Client: My target is a DUF4258 domain-containing protein from Methanocella conradii: MSKKPRISVGHIKKLIKDGRVEFNEHGLYRSIQRNITIDQAIYTIMNGELIEKNENITPYPTAKFRCEIDGKMLIVHITQSRFYIVIRTVYWES

The starting antibody Fv is: VH: EVKLVESGGGLVKPGGSLKLSCAASGFTLSSYYMSWVRQTADKRLEWVASITPLGYIFYSGSVKGRFTISRDIARNILYLQMSSLRSEDTAMYYCARALNDLYGMDHWGQGTLVTVSS VL: DVVVTQTPLSLPVSLGDQASISCRSSEVPPSKDRLKLIEWYLQKPGQSPKLLIYKLSDRYPGVPDRFSGSGSGTDFTLKISRVEAEDLGVYYCFDNFFSRSKFGGGTKLEIK

Backbone model:
Amino acid sequence: MSKKPRISVGHIKKLIKDGRVEFNEHGLYRSIQRNITIDQAIYTIMNGELIEKNENITPYPTAKFRCEIDGKMLIVHITQSRFYIVIRTVYWES
Amino acid sequence: EVKLVESGGGLVKPGGSLKLSCAASGFTLSSYYMSWVRQTADKRLEWVASITPLGYIFYSGSVKGRFTISRDIARNILYLQMSSLRSEDTAMYYCARALNDLYGMDHWGQGTLVTVSS
Amino acid sequence: DVVVTQTPLSLPVSLGDQASISCRSSEVPPSKDRLKLIEWYLQKPGQSPKLLIYKLSDRYPGVPDRFSGSGSGTDFTLKISRVEAEDLGVYYCFDNFFSRSKFGGGTKLEIK
Repeated sequence: MSKKPRISVGHIKKLIKDGRVEFNEHGLYRSIQRNITIDQAIYTIMNGELIEKNENITPYPTAKFRCEIDGKMLIVHITQSRFYIVIRTVYWES
Repeated sequence: EVKLVESGGGLVKPGGSLKLSCAASGFTLSSYYMSWVRQTADKRLEWVASITPLGYIFYSGSVKGRFTISRDIARNILYLQMSSLRSEDTAMYYCARALNDLYGMDHWGQGTLVTVSS
Repeated sequence: DVVVTQTPLSLPVSLGDQASISCRSSEVPPSKDRLKLIEWYLQKPGQSPKLLIYKLSDRYPGVPDRFSGSGSGTDFTLKISRVEAEDLGVYYCFDNFFSRSKFGGGTKLEIK
């Protein structure tokens, strides 16, 4: 059993389909502040491009996804924990 | 005026199937997070399934693989297709609309009764 | 799995009393970073549930300010500062957690 899981887009998508997605406090605050819906965030993870991953951070790896939403590029930063996807922040790429 | 009207409930034998409908008026159904919630005779509430405006779907573990939430956008109707029904699925089924993206079910229908009995 | 427990099951009060209803929500495995946006609903006899509180502490428009929601971690509370007759019924908390969303078992607020 690995103690340092790697980013797996397939696993991330499976977790989302199983409803294993949550916001931390910062991510929720940013979504409200920036008028970004949970639907847009999920869409970006499911249909967007993986543009960054960090597999050397503890305790869990992180990733960024990017997708065009209504003419603007949305960035979603997540943690892939063992059992959940945690949305850490969301923002529009300027 | 926002209004939700459920229908299609009835008596069905275990292992059977039933399709519930929720007619929505006063708003565009596909612009909102829509949910099914059920209430058993002991008054316990259980969230069943939700569909987002973009069409992502979440199911409770108790119904996943047996129930299918869907919608007819043109007719403004939310559906719940139930199959492999069990006695524990006996409940009043409510259709609900979320206030925001996911949070706060602010409009509920009157419910439709499903009884699963041999 | 998410487990949501409400206490008490029945809460007898006199009109004008303060009432406090507890909701405990926990999951296995624990998620320490999860923000629990507890919702509160009131169901009166013969009616569908009505939204009172969402996102932990936000009152739905039209809900009197005598209702307040609070809490953190696993422990959450709905307070009613001065109970009125229209407040009677069964209260449910709801932990909104996508496919793991769960209602509490309910608390019946009733006259002594």

How does it sit?

Consultant: All structures and outcomes here are computed, not measured, and numbering is sequential along each chain. Heavy-chain CDR-H2 lies against target D39, I42 and M46 on a helix, with CDR-H3 at target T37 and I38. Light-chain CDR-L3 covers the strand at target V21 and E22, while CDR-L1 reaches target L28 on another helix.

Client: Is predicted binding weaker or stronger with heavy-chain D101->N + light-chain P29->S?

Consultant: Stronger, so this becomes the parent. The pose shifts, and CDR-H3 residue 101 keeps touching target T37 but loses its packing and backbone hydrogen bond with target I38. Light-chain 29 has no stable contact either way. Shedding a negative charge near target D39 may help, but neither substitution is isolated.

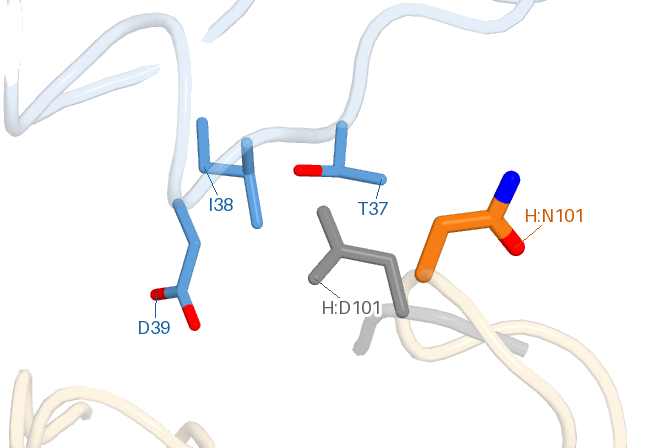
Heavy-chain D101->N near target T37, I38 and D39, with the old side chain gray, the new one orange and target residues blue. The close-ups each come from a single predicted structure, whose polar contacts are dashed; some don't hold up in repeat predictions, and the text doesn't count them.

Client: Is light-chain K36->Q expected to increase affinity?

Consultant: No; a large decrease is expected. Neither side chain holds the target from this CDR-L1 position. Light-chain L35 leaves target E25 and heavy-chain K64 loses its hydrogen bond to the backbone of target D18, suggesting an indirect effect.

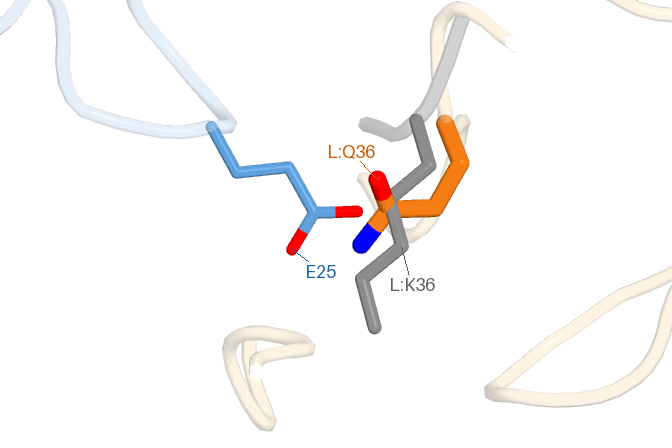
Light-chain K36->Q near target E25, with the old binder overlaid on the new pose.

Client: Would you keep light-chain S99->V or drop it?

Consultant: Drop it; predicted binding suffers badly. This CDR-L3 serine hydrogen-bonds to target Y84, whereas valine has no hydroxyl and rests against target G19. Neighbouring light-chain F98 also loses target F23. Those losses may explain the fall in this parent.

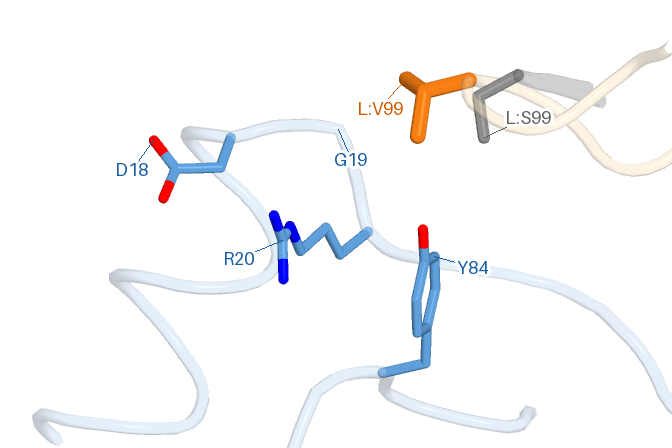
Light-chain S99->V with target D18, G19, R20 and Y84.

Client: Which way does predicted binding move with light-chain R34->P + L35->T?

Consultant: Sharply downward. In CDR-L1, arginine grazes target E25 and leucine packs against target E25 and L28. Proline makes no lasting contact, and threonine moves to target Y29. Losing a positive charge and a hydrophobic side chain here could both matter.

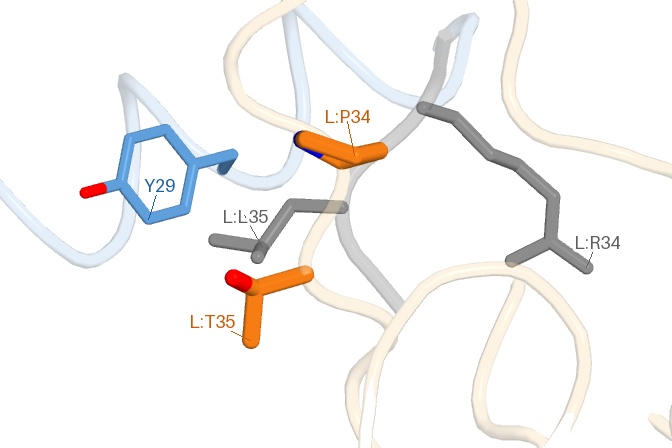
Light-chain R34->P + L35->T near target Y29, with the old binder overlaid on the new pose.

Client: Rate heavy-chain I57->V + light-chain D33->E + K36->Q + S99->V: helps, hurts or neutral?

Consultant: It helps in the prediction, and all four carry forward. In a shifted pose, light-chain E33 hydrogen-bonds to target H26 and packs against H26 and Y29, where aspartate only brushed target E25. Light-chain Q36 now meets target Y29 too, and heavy-chain Y103 gains target I32. Light-chain V99 gives up target Y84 and skims the strand; heavy-chain 57 still just grazes target G19.

Glutamate's longer reach is a plausible contributor, though it isn't isolated. Notice that two substitutions that hurt alone belong to this improved combination.

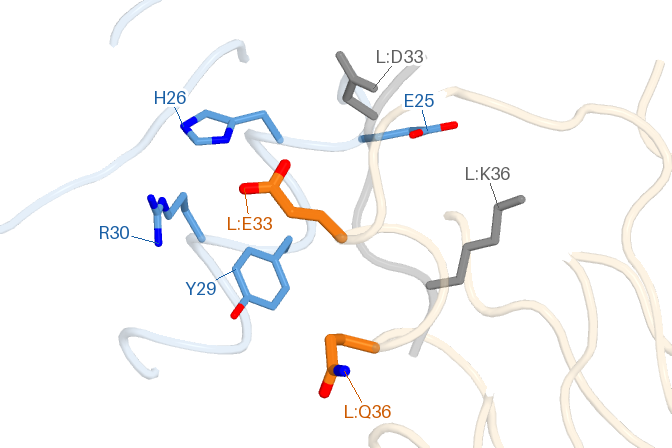
Light-chain D33->E + K36->Q with target E25, H26, Y29 and R30, with the old binder overlaid on the new pose.

Client: Weaker or stronger with heavy-chain T52->Y + light-chain S29->N?

Consultant: Far weaker, by prediction, and no reliable pose emerges. The CDR-H2 threonine fits against target I38 and hydrogen-bonds to target D39, while light-chain S29 has no regular partner. I suspect tyrosine's bulk, but the pair changes together.

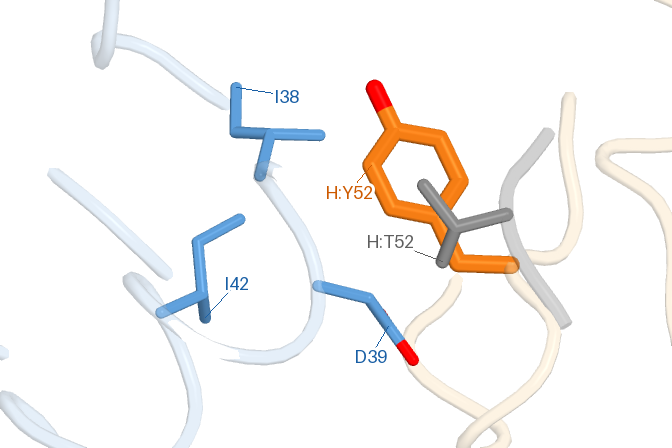
Heavy-chain T52->Y with target I38, D39 and I42.

Client: Should I expect higher affinity from heavy-chain L99->I?

Consultant: No; expect a steep drop. Neither residue steadily touches the target, yet heavy-chain T52 loses target I38 and light-chain Q36 loses target Y29. Isoleucine branches closer to the backbone and might reshape CDR-H3; its own contacts explain nothing.

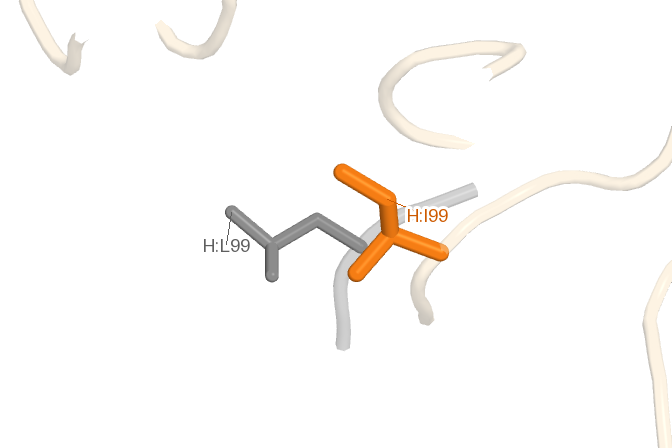
Heavy-chain L99->I, with no target residue near enough to draw.

Client: Keep or drop heavy-chain T52->M + P53->A + L54->V + light-chain F97->L?

Consultant: Drop it; modelled binding is much worse, with no trustworthy placement. In the parent, heavy-chain T52 and the L54 backbone hydrogen-bond to target D39, which P53 grazes. Light-chain F97 lies against target N24, E25 and L28. Both patches are altered, so blame can't be assigned.

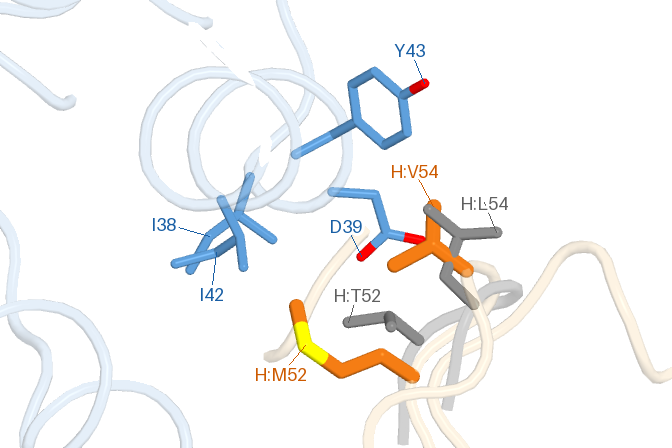
Heavy-chain T52->M + L54->V with target I38, D39, I42 and Y43.

Client: Where does light-chain F97->M take predicted binding?

Consultant: Far downward. Methionine holds none of this CDR-L3 ring's contacts with target N24, E25 and L28, and light-chain E33 loses its hydrogen bond to target H26. A flexible hydrophobic chain apparently cannot replace the flat ring.

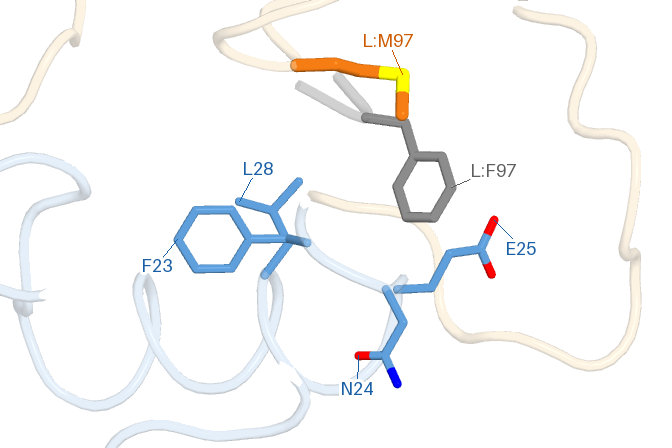
Light-chain F97->M with target F23, N24, E25 and L28.

Client: How do you rate heavy-chain T52->Y + light-chain V99->A?

Consultant: It hurts greatly in the prediction. Tyrosine packs against target D39 and I42 but lacks threonine's hydrogen bond to D39 and its contact with target I38. Alanine settles by target G19. The pose shifts, separating light-chain E33 from target H26. Again a larger residue 52 looks suspect, without being isolated.

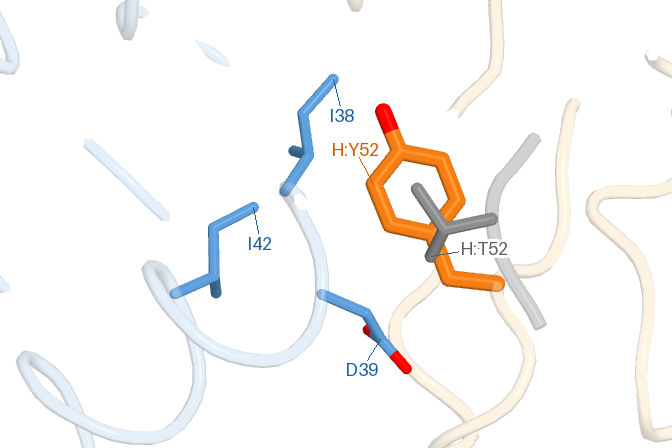
Heavy-chain T52->Y beside target I38, D39 and I42.

Client: Weaker or stronger with heavy-chain L99->I + N101->P + Y103->L + light-chain F97->R?

Consultant: Much weaker, as computed, in a changed pose. Heavy-chain 101 trades target T37 for I38, 103 loses target I32, and 99 stays out of contact. Light-chain arginine merely brushes target V21 and E22, leaving the ring's patch. Since L99->I already hurts alone, the others' shares are unclear.

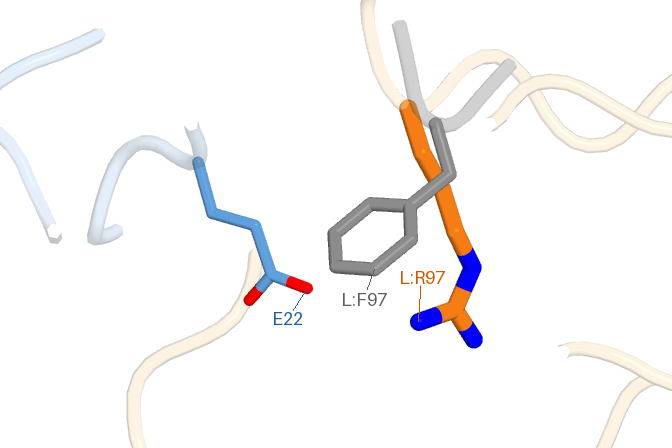
Light-chain F97->R near target E22, with the old binder overlaid on the new pose.

Client: Is light-chain F97->W expected to raise affinity?

Consultant: No; a large decrease is expected. Tryptophan keeps target E25 but loses N24 and L28. The pose moves, and light-chain R34 no longer packs against target E25. Aromatic character alone seems insufficient; the larger ring probably fits poorly.

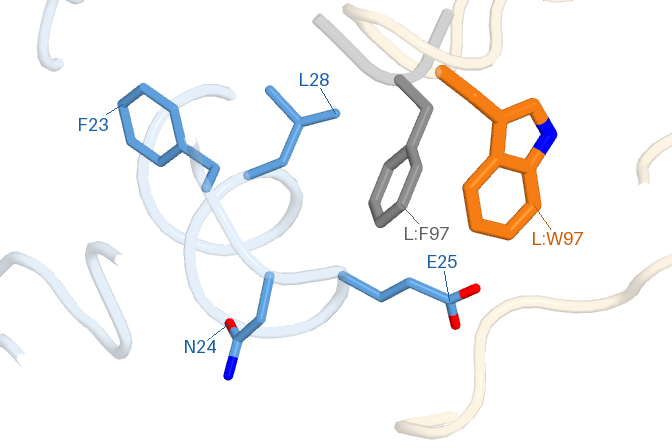
Light-chain F97->W with target F23, N24, E25 and L28.

Client: Would you keep light-chain F97->T?

Consultant: Drop it; predicted binding falls a long way. Threonine retains only target L28, and the shifted pose costs light-chain Q36 its contact with target Y29. With smaller, larger and more flexible replacements all faring badly, phenylalanine's shape appears to matter.

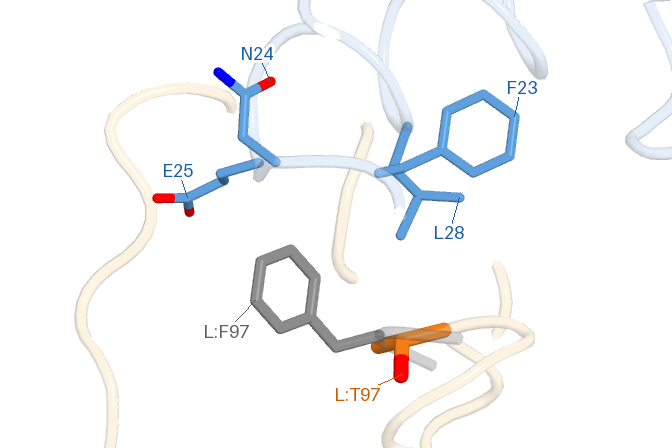
Light-chain F97->T with target F23, N24, E25 and L28.

Client: Which direction for heavy-chain L54->H + Y56->L?

Consultant: Steeply downward in the prediction, without a dependable pose. The parent's L54 packs against target D39 and hydrogen-bonds to it through the backbone, while Y56 covers target I42. Histidine is more polar and leucine has no ring, so either could disturb CDR-H2's fit along this helix.

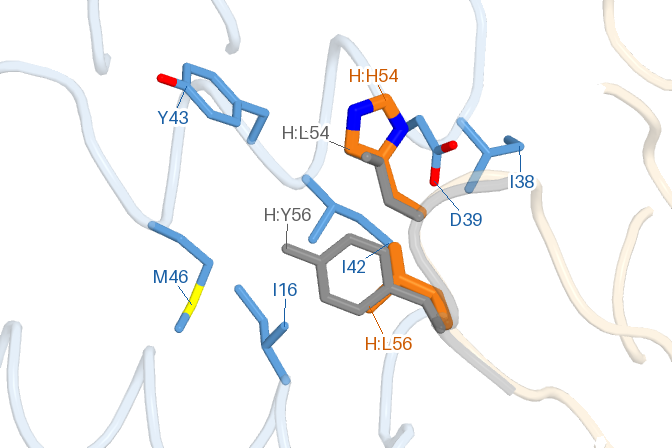
Heavy-chain L54->H + Y56->L overlaid on the parent's pose, with target I16, I38, D39, I42, Y43 and M46.

Client: Rate heavy-chain F58->Y + Y103->F + light-chain S29->G + F97->E.

Consultant: It is predicted to hurt severely. As the pose shifts, heavy-chain 58 moves from target V21 to I38, and 103 loses target I32. Light-chain G29 newly skims target E25, while E97 only grazes target L28. Replacing the ring with an acid near target E25 seems unfavorable, though the other substitutions may contribute.

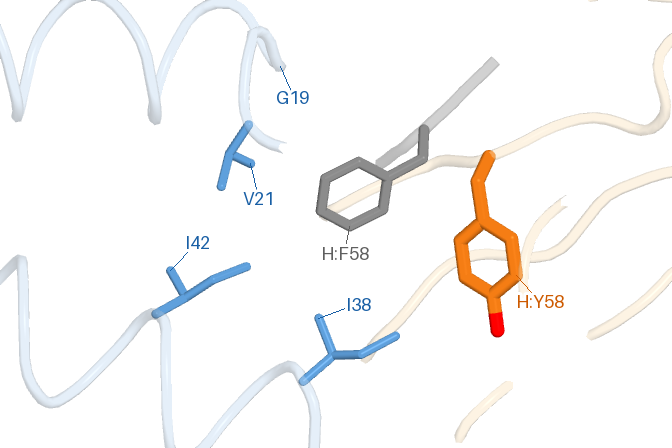
Heavy-chain F58->Y with target G19, V21, I38 and I42.

Client: Weaker or stronger with light-chain L35->G?

Consultant: Stronger, by prediction, making this the new parent. The leucine has no stable contact by now, and neither does glycine. Elsewhere, heavy-chain N101 gains a hydrogen bond to target S31. Glycine may let CDR-L1 settle more easily, but contacts at this position don't explain the gain.

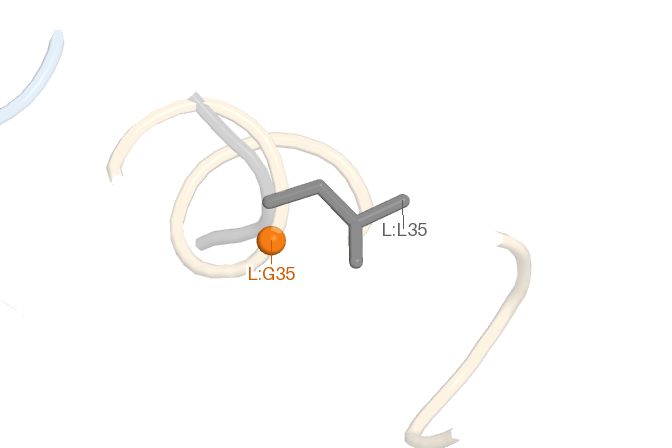
Light-chain L35->G, with no target residue near enough to draw.

Client: Is heavy-chain F58->N + light-chain R34->L expected to increase affinity?

Consultant: No; a large decrease is expected, and no credible pose is found. The substitutions remove a ring lying against target G19 and V21 and a salt bridge to target E25. Either loss could be costly.

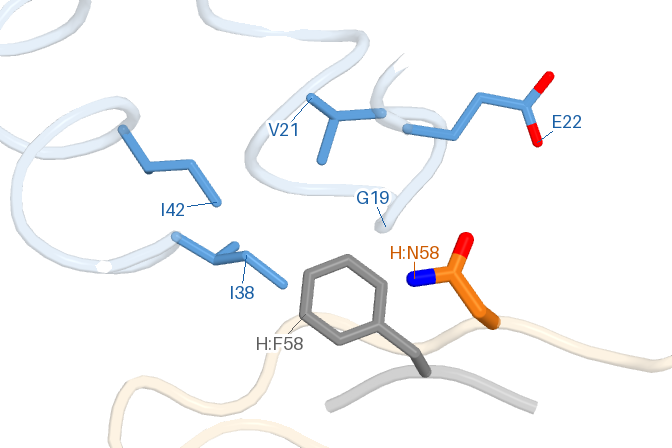
Heavy-chain F58->N with target G19, V21, E22, I38 and I42.

Client: Keep or drop heavy-chain N101->L?

Consultant: Drop it; predicted binding suffers. Asparagine hydrogen-bonds to target S31 and the backbone of target I36 and I38, and packs against target T37. Leucine is similar in size but only grazes I38. Its side chain cannot hydrogen-bond, which probably explains the loss.

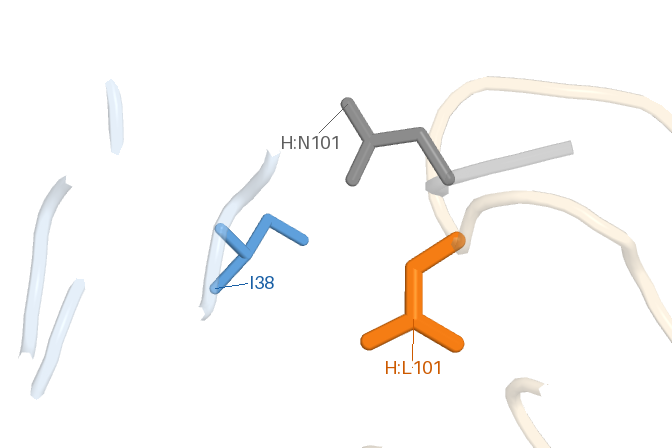
Heavy-chain N101->L near target I38, with the old binder overlaid on the new pose.

Client: Which design is best overall?

Consultant: The one carrying heavy-chain I57->V + D101->N + light-chain P29->S + D33->E + L35->G + K36->Q + S99->V. It is predicted to bind far better than the start, with a confidently modelled interface.

Its sequence is: VH: EVKLVESGGGLVKPGGSLKLSCAASGFTLSSYYMSWVRQTADKRLEWVASITPLGYVFYSGSVKGRFTISRDIARNILYLQMSSLRSEDTAMYYCARALNNLYGMDHWGQGTLVTVSS VL: DVVVTQTPLSLPVSLGDQASISCRSSEVSPSKERGQLIEWYLQKPGQSPKLLIYKLSDRYPGVPDRFSGSGSGTDFTLKISRVEAEDLGVYYCFDNFFVRSKFGGGTKLEIK

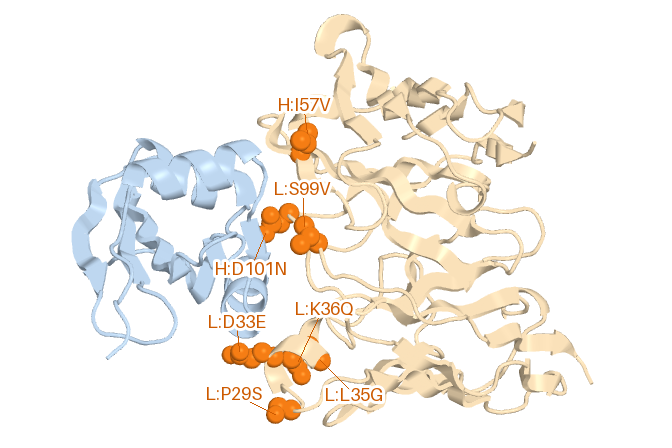
The final complex, with the target pale blue, the binder pale orange and side chains that differ from the start as orange spheres.

Client: What does this target want from a binder?

Consultant: Around target T37 to D39, the predictions favor compact hydrogen-bonding side chains, heavy-chain T52 and N101, with L54's backbone also engaging D39. Nearby hydrophobic surface takes rings: heavy-chain Y56 on target I16 and I42, F58 on V21, and Y103 on I32.

At target N24 and E25, they favor phenylalanine specifically at light-chain 97, with light-chain R34 supplying a salt bridge. Long polar side chains, light-chain E33 and Q36, suit target H26 and Y29, though that support comes from a combined design. Glycine is preferred to leucine at light-chain 35 in this pose.

They argue against replacing light-chain F97, putting leucine at heavy-chain 101 or isoleucine at heavy-chain 99, and probably against enlarging heavy-chain 52. Residues away from the interface can still matter, and a substitution's predicted effect can depend on what accompanies it.